# Designing a minibinder against ribonuclease H

How does a small protein hold on to a surface where oily side chains lie among acidic ones? Nonpolar groups gain from being covered, while charged groups and backbone amides need new partners if they give up water. This is the problem posed by our target, a ribonuclease H from an unclassified member of the Bdellovibrionales.

Target sequence: MQRPNTFFVFSDGACRGNPGPGAWGTVIQNSNEKVMATLSGIEFQTTNNQMELLGAINGLKELSKLLTKNLKNAEIYIYSDSKYLVEGISKWLPSWKKRNWKKADNKAPENLALWQSLDQLNSVFKTVHFNWIKGHAGHPQNEYCDQLANDALNDAGC

Starting binder, 83 residues: QDSIQEIEIPLNPDDDSNEKITIIEEKKNGKVRYRLYGVSIKKMKIFAKIFKKAMEVLKKGGDINAAAAVVADVIADAAADAQ

Modelled complex:
């Protein structure tokens, strides 16, 4: 294994209504493209942005459990088609933290608790890189996460 | 008052597959939200049955412990049917 401390997280969210029933799918792989875990989850009254956040959050949570005491050596690459997630972590989150978790208009950010969870999880690894990918553009892992999310909704009768 | 509770239920007691169901109950401002998800699920038919049965209990006013009990019952029934 060329990069034994490098891991990949792919996630995608789906929501049938906004708000409405939603799901997320997440796949974790090592640097040899071996699947370490697959996850999916459902929430009955949610939004697409919340599902995108939860997919990343639960991916990082599961990875932290799998790696145990090797967390501070781990480099994580997260791939998502959610500009909300990727722009939020790179642009908005640093500004919110500087302003004591307030937006420029002095109001709390939407989904504050989820962003705070993501920020905490982001800090337990050596580095987490968030990379945007174009949805429905032939990315096999992203398409699989989309399928996991939609299968979860279909299986629940949504 | 406000609370968050989490219950994890393994699908396989031997834990070779690392398949598990997680139920999260969040109570906030008098409202209750439930999240249910599976980790490393290989038996999607059992997951669908678990989700459906847990939902029936929660829609009828059950709590996280009632939902967890139903999940455990579905897992036990599936194991007995395999005999």
């Amino acid at each position: 294994m060329q990069r034994p401390n490098t891991f990949f997280v792919f996630s995608d969210g789906a929501c049938r209504g906004n708000p409405g029933p939603g799901a997320w799918g997440t796949v974790i792989q090592n640097s040899n493209e071996k699947v370490m875990a697959t996850l999916s989850g459902i929430e009955f009254q949610t939004t697409n942005n919340q599902m995108e956040l939860l997919g990343a959050i639960n991916g990082l949570k599961e990875l932290s459990k799998l790696l145990t005491k090797n967390l501070k050596n781990a480099e994580i690459y997260i791939y998502s088609d959610s500009k909300y997630l990727v722009e939020g972590i790179s642009k908005w989150l640093p500004s919110w933290k500087k302003r004591n978790w307030k937006k420029a208009d002095n109001k709390a950010p939407e989904n504050l608790a989820l962003w705070q969870s993501l920020d905490q999880l982001n800090s337990v690894f050596k580095t987490v890189h968030f990379n945007w990918i174009k949805g429905h553009a032939g990315h096999p892992q992203n398409e699989y996460c989309d399928q996991l999310a939609n299968d979860a909704l279909n299986d629940a009768g949504c | 008052q406000d609370s968050i509770q989490e219950i994890e239920i393994p699908l396989n007691p031997d834990d070779d597959s690392n398949e598990k169901i997680t139920i999260i109950e969040e109570k906030k401002n008098g409202k209750v939200r439930y999240r249910l998800y599976g980790v490393s699920i290989k038996k999607m038919k059992i997951f669908a049955k678990i989700f459906k049965k847990a939902m029936e209990v929660l829609k009828k006013g059950g709590d996280i412990n009632a939902a967890a009990a139903v999940v455990a019952d579905v897992i036990a029934d599936a194991a007995a049917d395999a005999q």

All structures here are computed, and each outcome rests on a prediction model's score for the interface, not on measurement. Every trial modifies the best design so far, called the reference, and is compared with it.

## The binder's third strand and adjoining loop

Trial 1. What happens with asparagine in place of Ile41, in a loop of the binder?

Prediction: The modelled interface improves. The starting design cannot be placed on the target with confidence, whereas this variant can. Asn41 itself only grazes the target's Met36, too little to explain the gain, though a polar side chain may suit a loop better. Asn41 enters the reference.

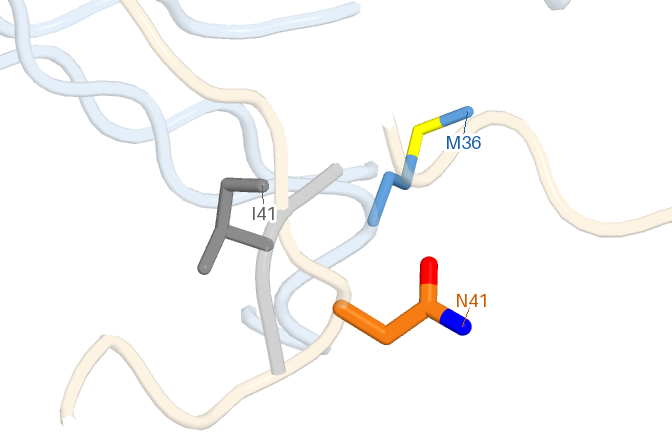
Asparagine in place of binder Ile41 near target Met36, with the old binder overlaid on the new pose, the old side chain gray, the new one orange and target residues blue. Dashes in these pictures mark polar contacts in a single prediction; a bond that most other predictions lack is treated as absent in the text.

Trial 2. How does leucine fare in place of Tyr34, on the binder's third strand?

Prediction: It is far inferior by the score. Tyr34 only brushes the target's Ile42, Glu43 and Phe44, yet with leucine no reliable pose remains. Such light contacts hardly account for this; the aromatic ring may support the binder's own fold. Tyr34 stays.

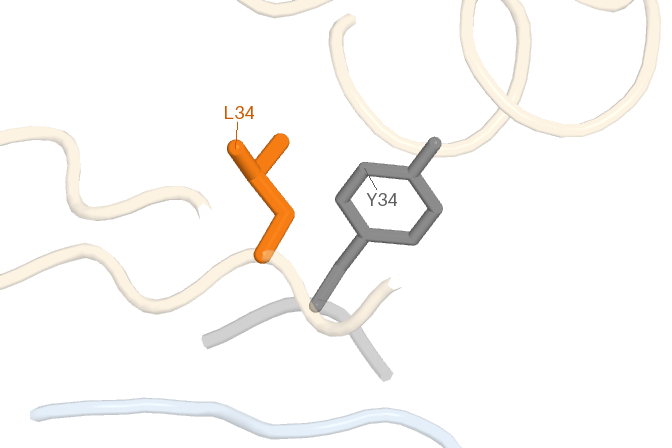
Leucine in place of binder Tyr34, with no target residue near enough to be drawn.

Trial 3. What is the effect of asparagine in place of Val39, farther along that strand?

Prediction: The variant is predicted to bind worse. Valine rests against the target's Leu39 and Glu62. Asparagine still meets Leu39 and forms a hydrogen bond to Glu62, but that neutral bond apparently fails to repay the loss of nonpolar surface beside a leucine. The reference keeps valine.

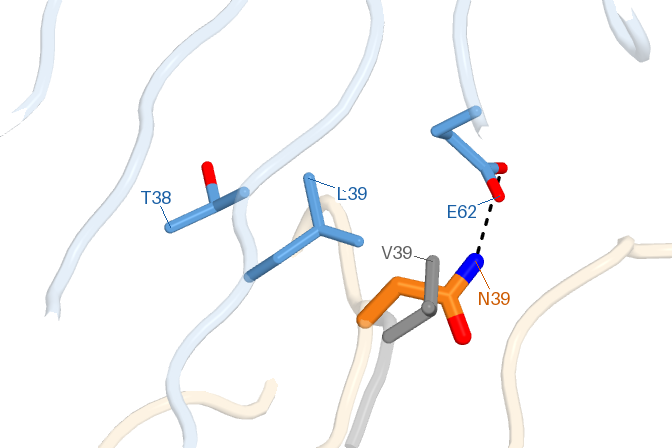
Asparagine in place of binder Val39, with target Thr38, Leu39 and Glu62.

Trial 4. What follows from tryptophan in place of Leu36, in the middle of the same strand?

Prediction: The modelled interface deteriorates sharply. The backbone of Leu36 is hydrogen-bonded to that of the target's Ile42, as between strands of a sheet. With tryptophan the binder has no dependable placement, perhaps because the large indole prevents the strands from closing together. Leucine is retained.

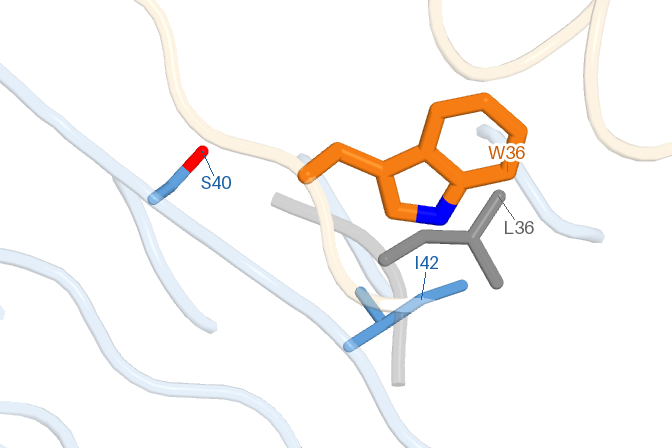
Tryptophan in place of binder Leu36, with target Ser40 and Ile42.

Trial 5. And with phenylalanine in place of Leu36?

Prediction: This replacement is expected to hurt, though less than tryptophan. The residue's backbone bond moves from the target's Ile42 to Gly41. Binder Ser40 gains a backbone hydrogen bond to target Thr38, while binder Asn18 and Arg33 lose hydrogen bonds to target Glu62 and Gln50, respectively. The ring seems to fit only by disturbing the strand pairing, and Leu36 remains.

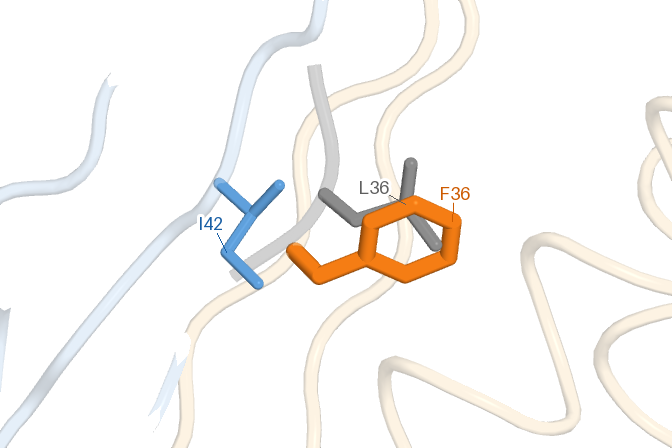
Phenylalanine in place of binder Leu36, with target Ile42.

Trial 6. How does the design respond to asparagine in place of Gly38, also on the third strand?

Prediction: Predicted binding is greatly diminished. Gly38 pairs backbone to backbone with the target's Ser40, and the asparagine variant yields no trustworthy pose. Glycine has only a hydrogen where other residues carry a side chain, so the likely problem is lack of room. It stays.

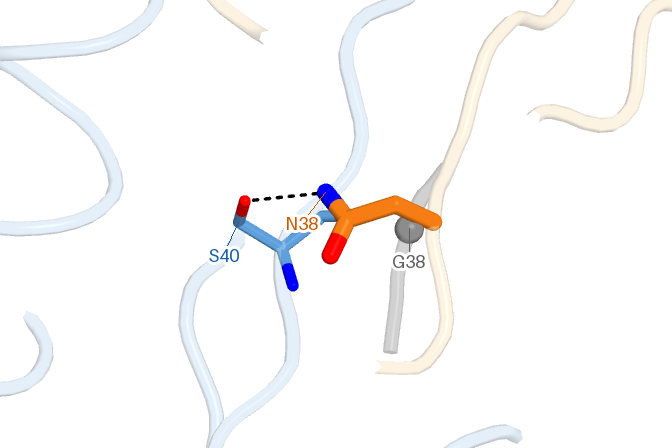
Asparagine in place of binder Gly38, with target Ser40.

Trial 7. What comes of leucine in place of Met44, in the binder loop after this strand?

Prediction: The variant is superior by the score. Methionine lies against the target's Thr38, Ser40 and Leu148, while leucine only skims Tyr144 and Leu148. Elsewhere, binder Tyr34 settles against target Phe44 and binder Lys59 bonds to the backbone of target Ala156, although binder Arg33 loses its bond to target Gln50. Since the side chain itself touches less, the gain may come from a shorter residue letting the rest of the binder seat better. Leu44 is carried forward.

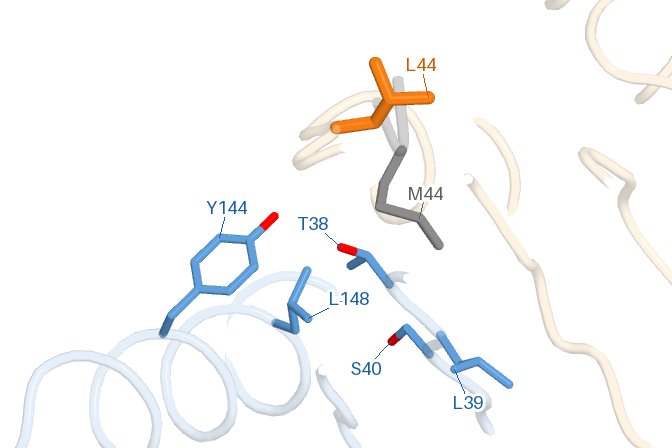
Leucine in place of binder Met44, with target Thr38, Leu39, Ser40, Tyr144 and Leu148.

Trial 8. Back on the strand, what does serine do in place of Leu36?

Prediction: It is expected to hurt badly. In the current reference, Leu36 both bonds to the backbone of the target's Ile42 and packs against that residue. With serine, no credible pose is found. Together with the aromatic variants, this suggests that the position needs a nonpolar side chain of moderate size. Leu36 is kept.

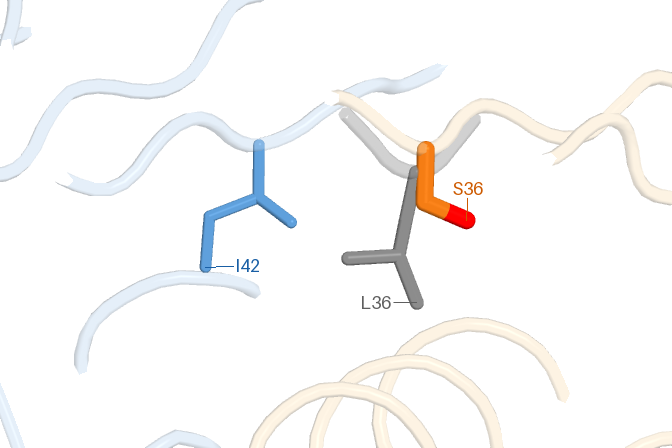
Serine in place of binder Leu36, with target Ile42.

Trial 9. What about lysine in place of Val39, on the same strand?

Prediction: This replacement is predicted to boost binding. Lysine preserves valine's packing against the target's Leu39 and Glu62 and adds a salt bridge to Glu62. Unlike asparagine, it offers both a hydrocarbon stem and a full positive charge, which plausibly suits this pair of neighbours. Binder Lys20 also moves away from the like charge of target Lys65. The gain comes despite binder Arg35 losing a salt bridge to target Glu43 and binder Ala48 losing contact with target Asp155. Lys39 joins the reference.

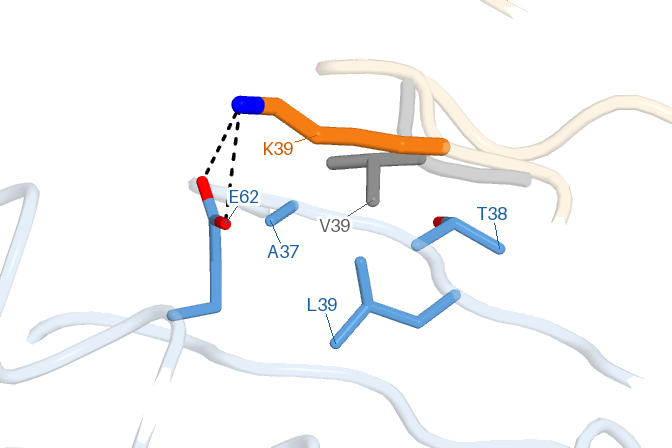
Lysine in place of binder Val39, with target Ala37, Thr38, Leu39 and Glu62.

## The binder's first helix

Trial 10. What results from tyrosine in place of Met55, on the binder's first helix?

Prediction: The design is predicted to bind much worse. Methionine touches the target's Ile42, Phe44 and Ala156. Tyrosine keeps the latter two and reaches Cys158 but leaves Ile42, and binder Lys59 comes off target Phe44. A rigid ring probably cannot follow this nonpolar patch as a flexible chain does. Met55 stays.

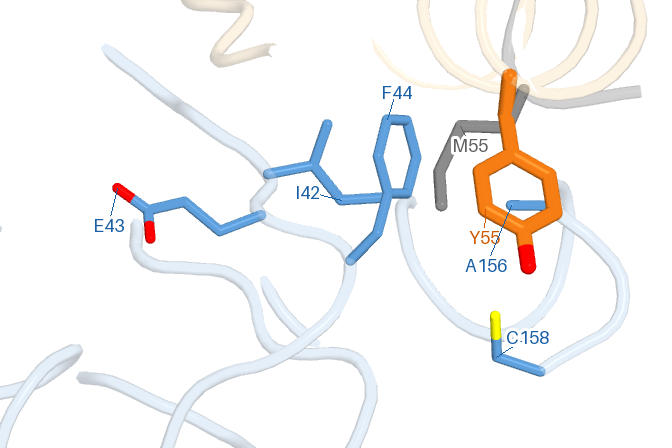
Tyrosine in place of binder Met55, with target Ile42, Glu43, Phe44, Ala156 and Cys158.

Trial 11. How does leucine compare in place of Met55?

Prediction: It too is far inferior by the score. Leucine holds the target's Ile42 and Phe44 but misses Ala156. Binder Ala48 regains target Asp155, and binder Lys43 loses target Val35. These modest changes do not fully explain so large a drop, but both replacements suggest that methionine's slender, unbranched shape matters. It is retained.

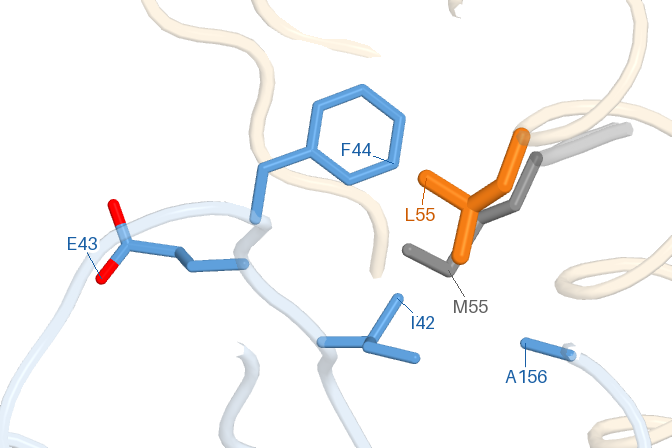
Leucine in place of binder Met55, with target Ile42, Glu43, Phe44 and Ala156.

## Across the strand, loop and helix

Trial 12. What happens with glutamate in place of Tyr37 on the strand, together with arginine in place of Ala48 on the helix?

Prediction: The modelled interface deteriorates. Glu37 still contacts the target's Trp24, but sets a carboxylate where an aromatic ring was. Arg48 extends alanine's contact with target Asp151 into salt bridges with Asp151 and Asp155. Meanwhile, binder Lys42 and Leu44 lose backbone hydrogen bonds to target Thr38 and Tyr144, respectively, binder Lys43 leaves target Val35, and binder Lys20 again approaches target Lys65. New salt bridges evidently do not guarantee a gain, but neither replacement can be blamed alone. Both are dropped.

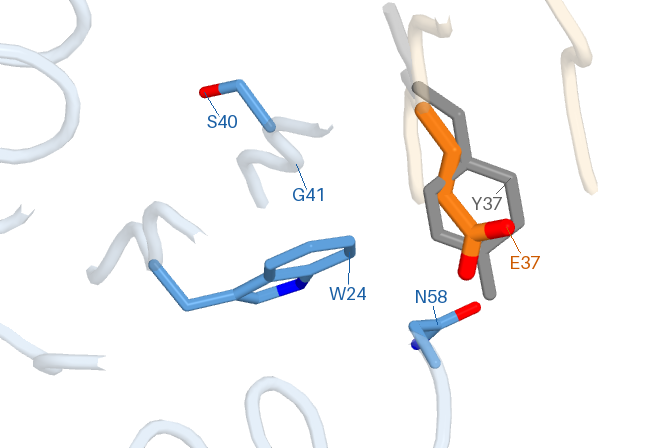
Glutamate in place of binder Tyr37, with target Trp24, Ser40, Gly41 and Asn58.

Trial 13. What is the effect of tyrosine in place of Arg35, on the strand?

Prediction: Predicted binding falls steeply. Arginine lies along the target's Glu43, whereas tyrosine meets Trp24 in a shifted pose. Binder Tyr34 takes over the backbone bond to target Ile42, Leu36 loses both that bond and its packing, and binder Tyr37 leaves Trp24. Target Glu43 gains a salt bridge from binder Lys31 and contact with binder Arg33. The strand appears to have slipped into a less favorable register, so Arg35 remains.

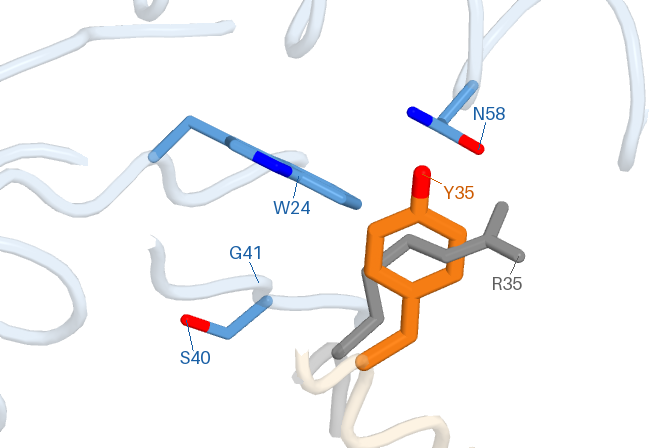
Tyrosine in place of binder Arg35, with the old binder overlaid on the new pose and target Trp24, Ser40, Gly41 and Asn58 shown.

Trial 14. How does arginine fare in place of Lys52, on the helix?

Prediction: The score is essentially unchanged. Both side chains rest against the target's Asp155 and Ala156, and both are long and positive, which probably makes them interchangeable here. The reference keeps lysine.

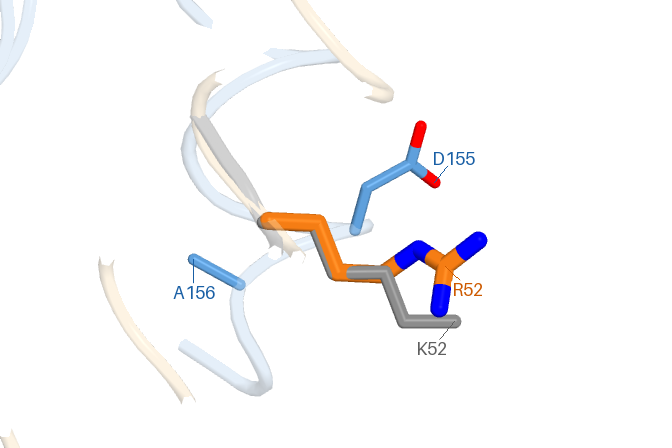
Arginine in place of binder Lys52, with target Asp155 and Ala156.

Trial 15. What follows from leucine in place of Tyr37 and tyrosine in place of Gly38, neighbours on the strand?

Prediction: The pair is expected to hurt severely. In the reference, Tyr37 packs against the target's Trp24 and Gly38 bonds to the backbone of target Ser40; the variant cannot be positioned reliably. Crowding at position 38 would agree with trial 6, although the two effects cannot be separated. Neither replacement is kept.

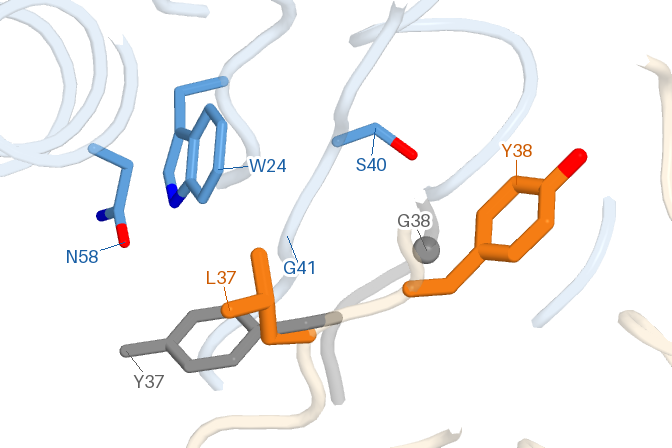
Leucine in place of binder Tyr37 and tyrosine in place of Gly38, with target Trp24, Ser40, Gly41 and Asn58.

Trial 16. What comes of valine in place of Leu44 in the loop, with phenylalanine in place of Leu58 on the helix?

Prediction: The variant is predicted to bind better. Val44 preserves leucine's backbone hydrogen bond to the target's Tyr144. Phe58, like the leucine before it, packs against target Phe44, while binder Tyr34 loses that contact. Ring-to-ring packing may help, as may a still shorter loop residue, but the contacts do not show which deserves credit. Both are carried forward.

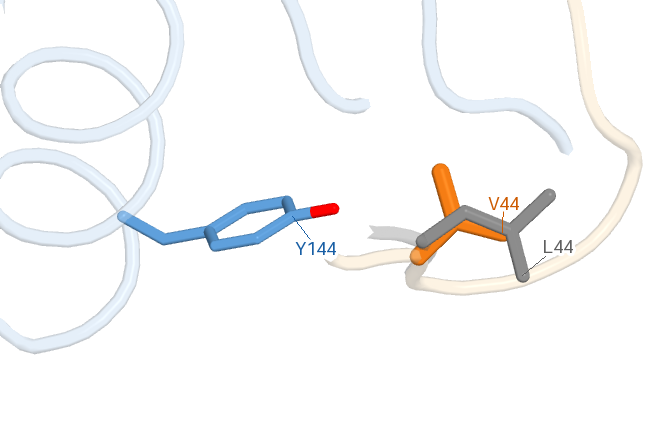
Valine in place of binder Leu44, with target Tyr144.

## The whole interface

The design from trial 16 is the best overall, far superior to the start by the score and with a confidently modelled interface. It carries lysine in place of Val39, asparagine in place of Ile41, valine in place of Met44 and phenylalanine in place of Leu58.

Final binder: QDSIQEIEIPLNPDDDSNEKITIIEEKKNGKVRYRLYGKSNKKVKIFAKIFKKAMEVFKKGGDINAAAAVVADVIADAAADAQ

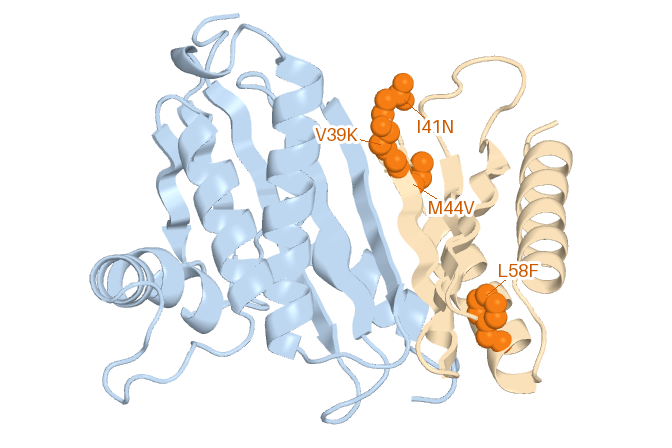
The final complex, with the target pale blue, the binder pale orange and side chains that differ from the start as orange spheres.

The predictions favor a binder strand paired with the target's own, through backbone bonds from binder Leu36, Gly38 and Ser40 to target Ile42, Ser40 and Thr38, respectively. Along this strand they favor a medium aliphatic side chain at 36, glycine at 38 and a retained tyrosine at 34. Binder Tyr37 covers target Trp24, though it is never replaced alone. Positive side chains meet the target's glutamates: Arg33 and Arg35 at Glu43, and Lys39 at Glu62.

The favored binder loop has polar asparagine at 41 and a compact aliphatic residue at 44, whose backbone bonds to target Tyr144. On the helix, flexible Met55 and aromatic Phe51 and Phe58 cover the nonpolar patch around target Ile42 and Phe44, although Phe51 is untested. Binder position 52 accepts lysine or arginine.

The predictions argue against aromatic or small polar residues at binder position 36, added bulk at 38, leucine at 34, tyrosine at 35, asparagine at 39, and tyrosine or leucine at 55. They also disfavor designs that gain salt bridges while giving up backbone hydrogen bonds to the target.